# Mutating a minibinder against a Bacteroidales ribonuclease P protein

The target is the ribonuclease P protein component from Bacteroidales.

Target sequence: MPEKENQYTLCKEERLYAEKRIEALFAGGSSFIAYPLRVVYITRECNLEDGLPTVSILTSVSKKRFKRAVKRNRVKRLIREAYRLNKNEFIEFAAQSGKSFDIAFLYLKSELPTYSEIEKAVLKTINTLNGKNQLESKSENNS

Starting binder sequence: FDRLVDLIEELMDENGGYDEEIYDYLQRQIDYAEYLRDEAEESDDPEEAAELIEKAYERLIEALERLLESIIRRANQ

Here is the predicted structure of the unmutated complex.
Amino acid sequence: MPEKENQYTLCKEERLYAEKRIEALFAGGSSFIAYPLRVVYITRECNLEDGLPTVSILTSVSKKRFKRAVKRNRVKRLIREAYRLNKNEFIEFAAQSGKSFDIAFLYLKSELPTYSEIEKAVLKTINTLNGKNQLESKSENNS
Amino acid sequence: FDRLVDLIEELMDENGGYDEEIYDYLQRQIDYAEYLRDEAEESDDPEEAAELIEKAYERLIEALERLLESIIRRANQ
């Protein structure tokens, strides 16, 4: 079925730029588990040319998990859908931190998930990031 | 490709007790290589696909080299 929403692919130049960001994400990113997802993320200082902090995601499902591309693509779609429906919480977090985020969601199971299972993991991702910020704030003396 | 990933993961398991930082780094490189292979399979451009696969192998080879260096360093201590 044709996609009604613009599911545009990146042009070649945008892919090369994105490849450098993705390489940096995996080379120096921080990771944690929000089962059934492994989350790798990195922050970037807000680019003055762009103005506002952004959040970008990628999804990956290893061929080790599913040999059939149809299943891998189904899991990727579920992750992207869960992110899309909860995107505002991610964007608000980035704005509060003053930094842009690149986030990779990596699927850890060899069984197809439910949407609810994925959505819980995506929400746990932002809760975990918020918890890290709150711990840093608590290093100050209590008044 | 799969056989190289399996080799790296087997060596990581057999030589457990590594610094958590090194283990996490190796896992991230495997994750990246799997991502690149996935992108190559989705590409309609044979040259792009070949570049992505080549880069994926490069990441795995670098991970293996780092792992072997770690093993040798521990053995020399």

All structures and outcomes here are computed rather than measured, with each judgment of binding resting on a predicted interface.

## Mutant 1

The binder mutations Arg28Met, Glu41Asp and Glu42Tyr come out far behind in the prediction, with no reliable placement on the target. All lie in helix 2. In the parent sequence, Arg28 hydrogen-bonds to the backbone of target Phe26 and Ala27, which methionine's side chain cannot do. Glu41 pairs with target Lys63 and Arg72, and Glu42 with target Lys76. Aspartate keeps its charge but tyrosine does not, so positions 28 and 42 are the likelier causes.

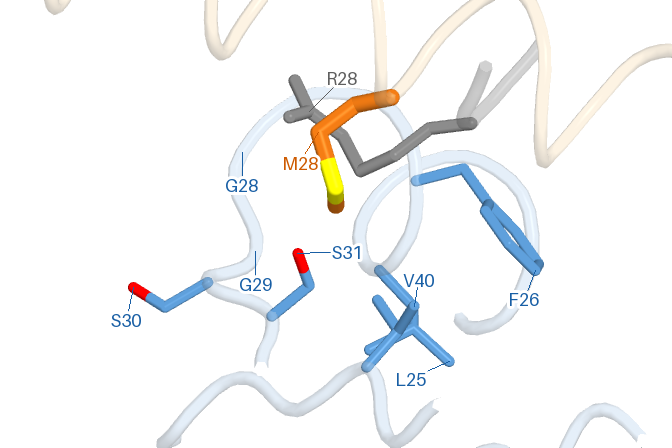
Arg28Met near target Phe26 and Gly29, with the old side chain gray, the new one orange and target residues blue. These views use one predicted model apiece and draw its polar contacts as dashes; only those that persist from model to model count as bonds in the text.

## Mutant 2

With Asp24Ser, Arg28Glu and Asp31Asn, predicted affinity falls sharply and the binding geometry becomes uncertain. Both original aspartates form salt bridges with Arg38 on a target strand, and Asp24 also hydrogen-bonds to target Ser31. Neutralizing them probably costs that attraction, while glutamate cannot replace Arg28 as a hydrogen-bond donor.

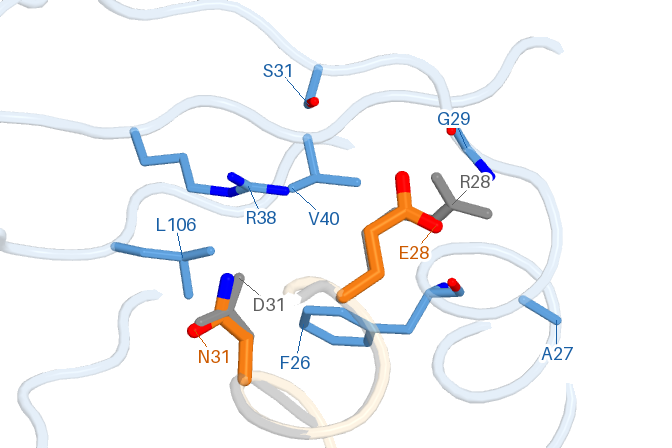
Arg28Glu and Asp31Asn, laid onto the parent's pose, near target Phe26 and Arg38.

## Mutant 3

Tyr25His, Glu48Leu and Leu52Ile rank about level with the parent sequence, which is retained. Histidine grazes target Ala27 just as tyrosine did. In helix 3, Leu48 gives up a salt bridge to target Arg15, and Ile52 loses a faint contact with target Glu19. These contacts appear to be peripheral.

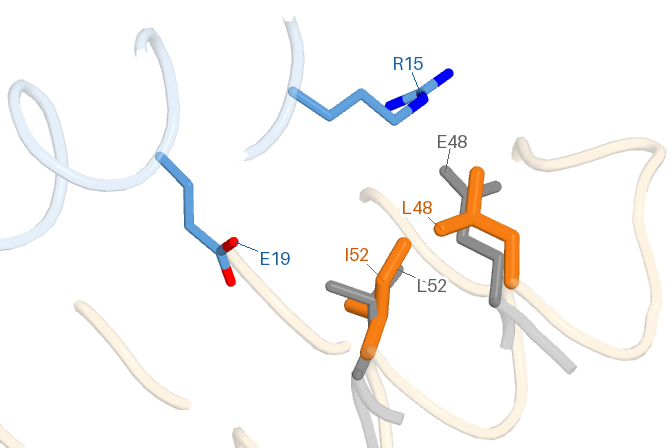
Glu48Leu and Leu52Ile with target Arg15 and Glu19.

## Mutant 4

The combination of Tyr32Arg, Arg37Gly and Glu41His is computed to be strongly unfavorable and yields no dependable complex. Tyr32 lies against Ile22, Glu23 and Phe26 of a target helix, a partly hydrophobic surface that probably suits a ring better than a charged chain. Gly37 removes a positive charge beside target Lys63 but may loosen the helix, and His41 lacks the negative charge that paired with that lysine.

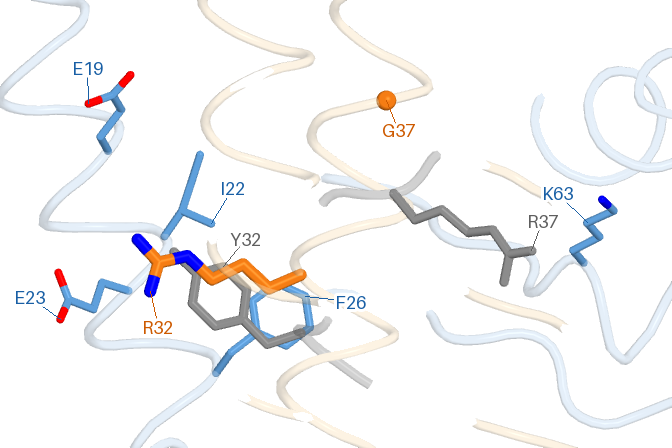
Tyr32Arg and Arg37Gly near target Ile22, Phe26 and Lys63.

## Mutant 5

Glu9Ser, Tyr35Thr and Leu52Phe rank far lower, and the model cannot position the binder with confidence. Tyr35 rests on target Ile22 and Leu58, and threonine is probably too short to cover them. Helix 1 also loses the charge that paired Glu9 with target Lys64, and position 52 gains bulk, so the blame cannot be apportioned.

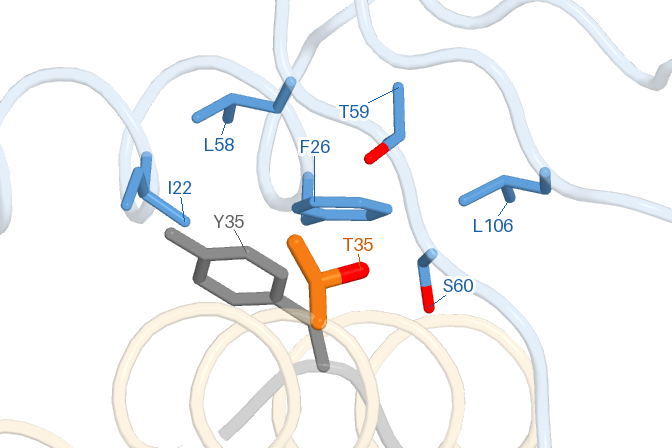
Tyr35Thr near target Ile22, Phe26 and Leu58.

## Mutant 6

A mutant carrying Tyr32Arg, Glu34Asn and Glu42Thr is much inferior by the score, with no trustworthy pose. The ring at 32 is gone again. Asparagine shortens the side chain that hydrogen-bonded to target Ser62, and threonine cannot make a salt bridge with target Lys76. The mutation shared with mutant 4 casts suspicion on position 32.

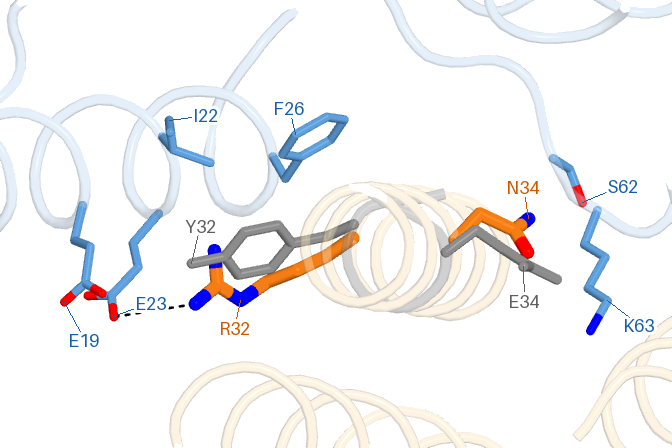
Tyr32Arg and Glu34Asn near target Phe26 and Ser62.

## Mutant 7

Tyr25Leu, Arg37Ile and Glu48Asp leave predicted affinity essentially unchanged, and the parent sequence stays. Leu25 still brushes target Ala27, and Asp48 preserves the salt bridge to target Arg15. Ile37 removes the like-charge pairing with target Lys63 but also the packing against it, while binder Gln29 loses its hydrogen bond to the target Phe26 backbone. Small gains and losses may cancel.

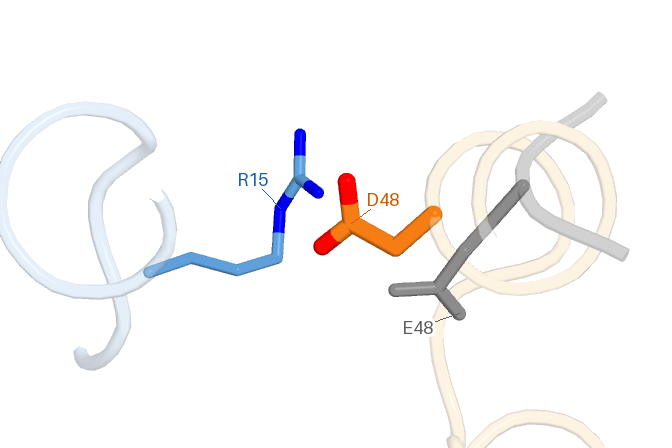
Glu48Asp beside target Arg15.

## Mutant 8

Together, Asp24Tyr, Gln27Asp and Glu42Tyr come out behind in the prediction, leaving the docking in doubt. The tyrosines replace acids that paired with target Arg38 and Lys76. Asp27 offers a new negative charge near target Arg38, but it may be too short to lie along that side chain as glutamine did.

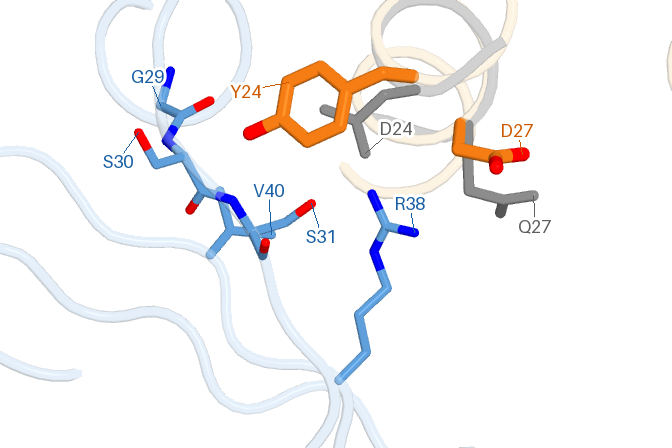
Asp24Tyr and Gln27Asp, laid onto the parent's pose, near target Ser31 and Arg38.

## Mutant 9

For Tyr25Thr, Gln27Glu and Tyr32Arg, predicted affinity falls steeply and no convincing complex emerges. Position 25 has tolerated other residues, and glutamate at 27 keeps glutamine's length beside target Arg38. Losing the ring that covers target Ile22 and Phe26 is again the most plausible explanation.

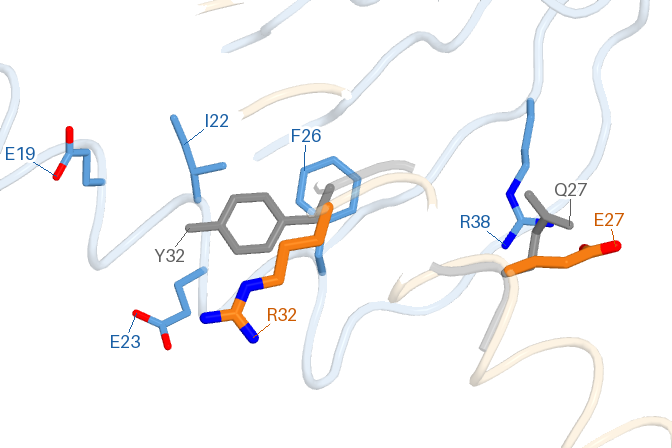
Tyr32Arg and Gln27Glu, laid onto the parent's pose, near target Ile22, Phe26 and Arg38.

## Mutant 10

Glu9Gln, Tyr35Arg and Leu52Phe are computed to be highly unfavorable, and the binder's placement is unresolved. Arginine is long enough to replace Tyr35, but it would bring a charge to hydrophobic target Ile22 and Leu58. As in mutant 5, the lost charge opposite target Lys64 and the bulkier residue 52 could also contribute.

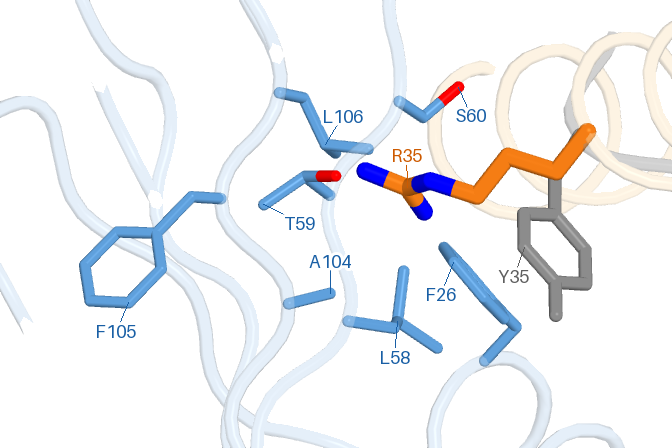
Tyr35Arg, laid onto the parent's pose, near target Phe26, Leu58 and Leu106.

## Mutant 11

Glu34Gln, Asp38Glu and Glu51Arg rank higher, and this mutant becomes the parent sequence. Gln34 still lies against target Ser62, though without the hydrogen bond, and the longer Glu38 keeps the salt bridge to target Lys76. In helix 3, Glu51 had no lasting contact, whereas Arg51 pairs with target Glu19. Binder Lys55 also gains a salt bridge to target Glu23. Better charge matching at this acidic patch may explain the gain, though no mutation is tested alone.

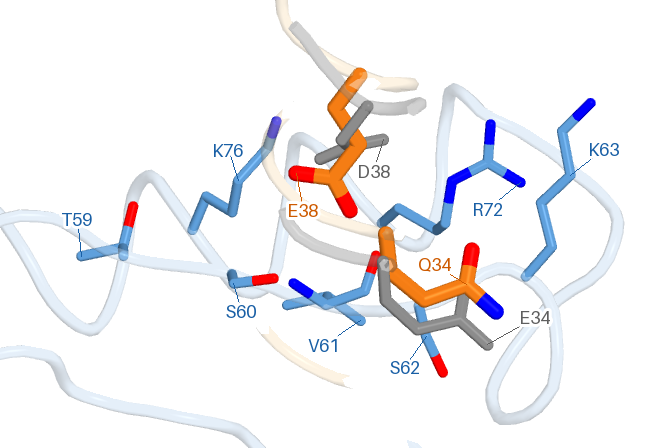
Asp38Glu and Glu34Gln near target Ser62, Arg72 and Lys76.

## Mutant 12

Glu38Lys, Glu41Gly and Arg51Met are far inferior to the new parent sequence by the score, with no credible binding mode. Lys38 would face the like charge of target Lys76, Gly41 has no side chain to offer target Lys63, and Met51 cannot pair with target Glu19. Each change plausibly erodes charge complementarity.

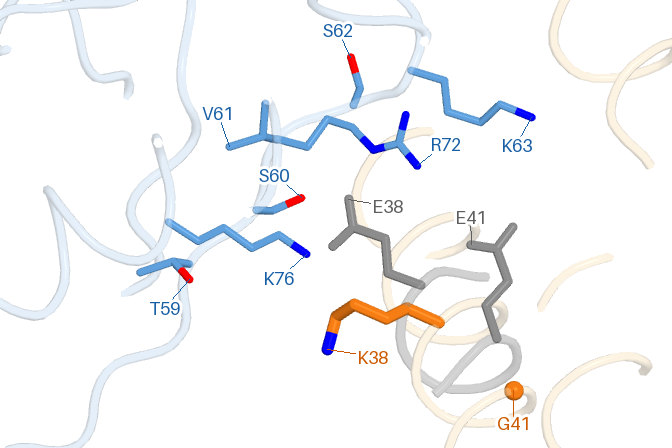
Glu38Lys and Glu41Gly near target Lys63, Arg72 and Lys76.

## Mutant 13

The set Arg28Ser, Asp31Glu and Glu42Tyr ranks much lower, although a pose is still predicted. Ser28 touches target Phe26 and hydrogen-bonds to target Arg38, but loses arginine's bonds to the target backbone. Glu31 keeps aspartate's contacts with target Phe26, Leu106 and Arg38. Tyr42 trades the salt bridge to target Lys76 for glancing contact with target Ala69 and Asn73. The losses point to positions 28 and 42.

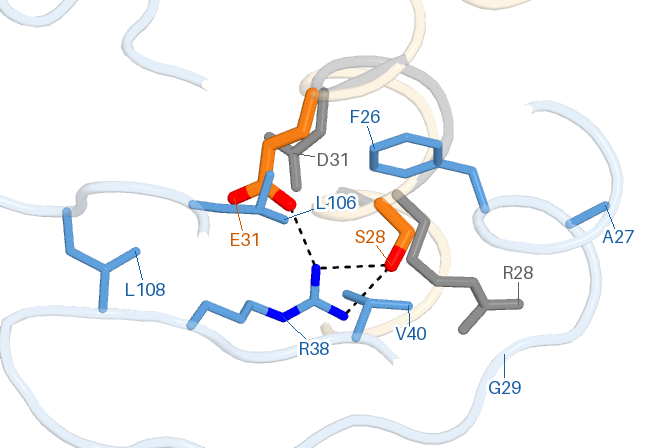
Arg28Ser and Asp31Glu near target Phe26, Arg38 and Leu106.

## Mutant 14

With Gln27Asp, Tyr32Leu and Lys55Asn, the binder comes out far behind in the prediction and has no well-defined position. Leucine is hydrophobic but lacks tyrosine's broad face, which suggests that shape matters against target Ile22 and Phe26. However, Asn55 also forfeits salt bridges to target Glu19 and Glu23, and Asp27 shortens the side chain lying along target Arg38.

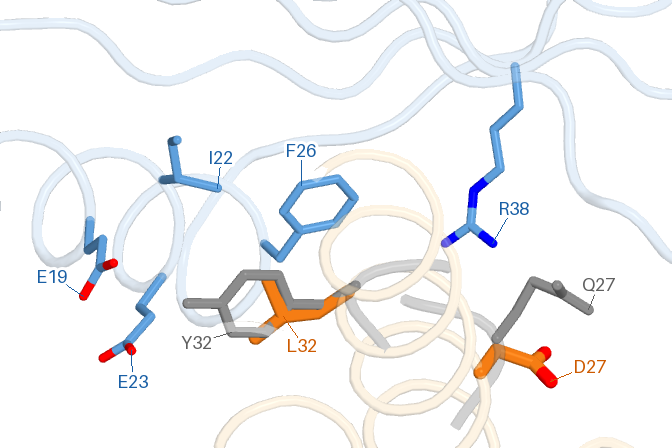
Tyr32Leu and Gln27Asp near target Ile22, Phe26 and Arg38.

## Mutant 15

Predicted affinity falls a long way with Glu9Lys, Tyr35Lys and Arg59Trp, and the docking is again unreliable. Lys9 would repel target Lys64, and Lys35 would put a charge against target Ile22 and Leu58. Arg59 now only skims target Glu23, so it has little contact to lose, although tryptophan adds bulk.

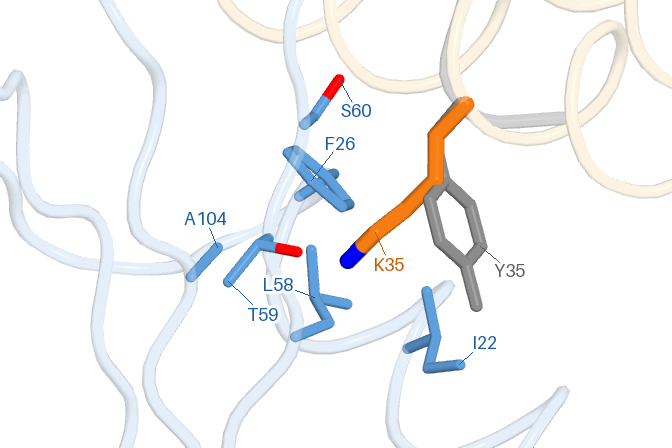
Tyr35Lys, laid onto the parent's pose, near target Ile22, Phe26 and Leu58.

## Mutant 16

Arg37Glu, Glu41Asp and Arg59Ala are computed to be favorable and are carried forward. Glu37 rests against target Lys63, where arginine had placed a like charge. Asp41 keeps the salt bridge to that lysine and adds one to target Arg72, so this mutation was probably not the trouble in mutant 1. Ala59 sheds a marginal contact with target Glu23, and binder Asp6 gains a pairing with target Lys64. A more negative surface seems to suit this basic region.

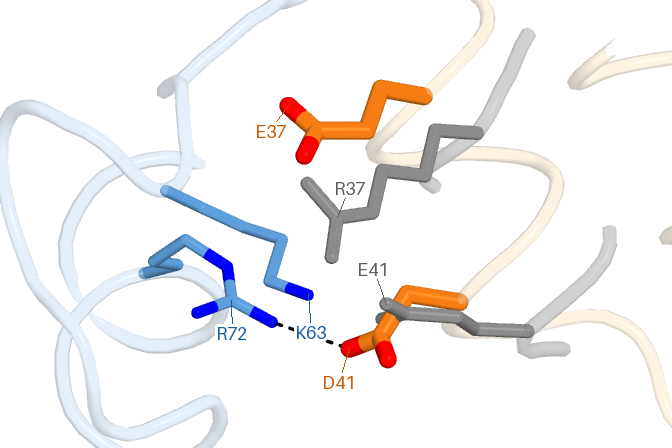
Glu41Asp and Arg37Glu with target Lys63 and Arg72.

## Mutant 17

Gln29Met, Ala33Gly and Glu62Ile are superior by the score and are kept. Met29 exchanges a hydrogen bond to the target Phe26 backbone for nonpolar contact with target Ala27. Binder Tyr25 now also settles on that alanine, and binder Glu38 on target Arg72, while Lys55 loses its salt bridge to target Glu23. The added packing may help. Positions 33 and 62 make no persistent target contact before or after, so contacts cannot explain their part.

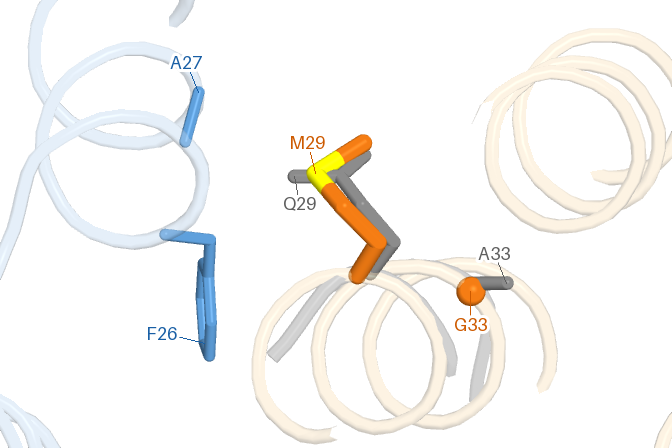
Gln29Met and Ala33Gly near target Phe26 and Ala27.

## What the predictions favor

The best design combines mutants 11, 16 and 17. It ranks far higher than the starting binder and has a confidently predicted interface.

Final binder sequence: FDRLVDLIEELMDENGGYDEEIYDYLQRMIDYGQYLEEEADESDDPEEAARLIEKAYEALIIALERLLESIIRRANQ

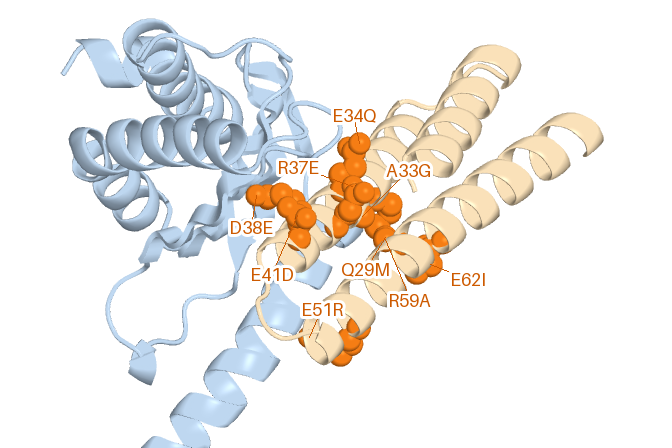
The final complex, with the target pale blue, the binder pale orange and side chains that differ from the start as orange spheres.

Binder helix 2 carries most of the interface. The predictions favor tyrosines at 32 and 35 over the hydrophobic patch of target Ile22, Phe26 and Leu58. They also favor Arg28, which hydrogen-bonds to the target backbone at Phe26, Ala27 and Gly29. Nonpolar contact with target Ala27, as from Met29, may add to this core.

Around the core, the predictions favor matched charges. Binder Asp31 meets target Arg38, with Asp24 nearby bonding to target Ser31. Acids at binder positions 37, 38, 41 and 42 face target Lys63, Arg72 and Lys76. In helix 1, Asp2, Asp6 and Glu9 reach target Lys64 and Lys67. Helix 3 supplies the opposite charge, with Arg51 and Lys55 pairing with target Glu19.

The changes to avoid are smaller or charged residues at 32 and 35, loss of Arg28, and removal or reversal of the acids facing the target's basic patches. Binder positions 25 and 48 look more tolerant, as does loss of arginine at 59. Because mutations always came in groups, each of these single-position preferences remains an inference.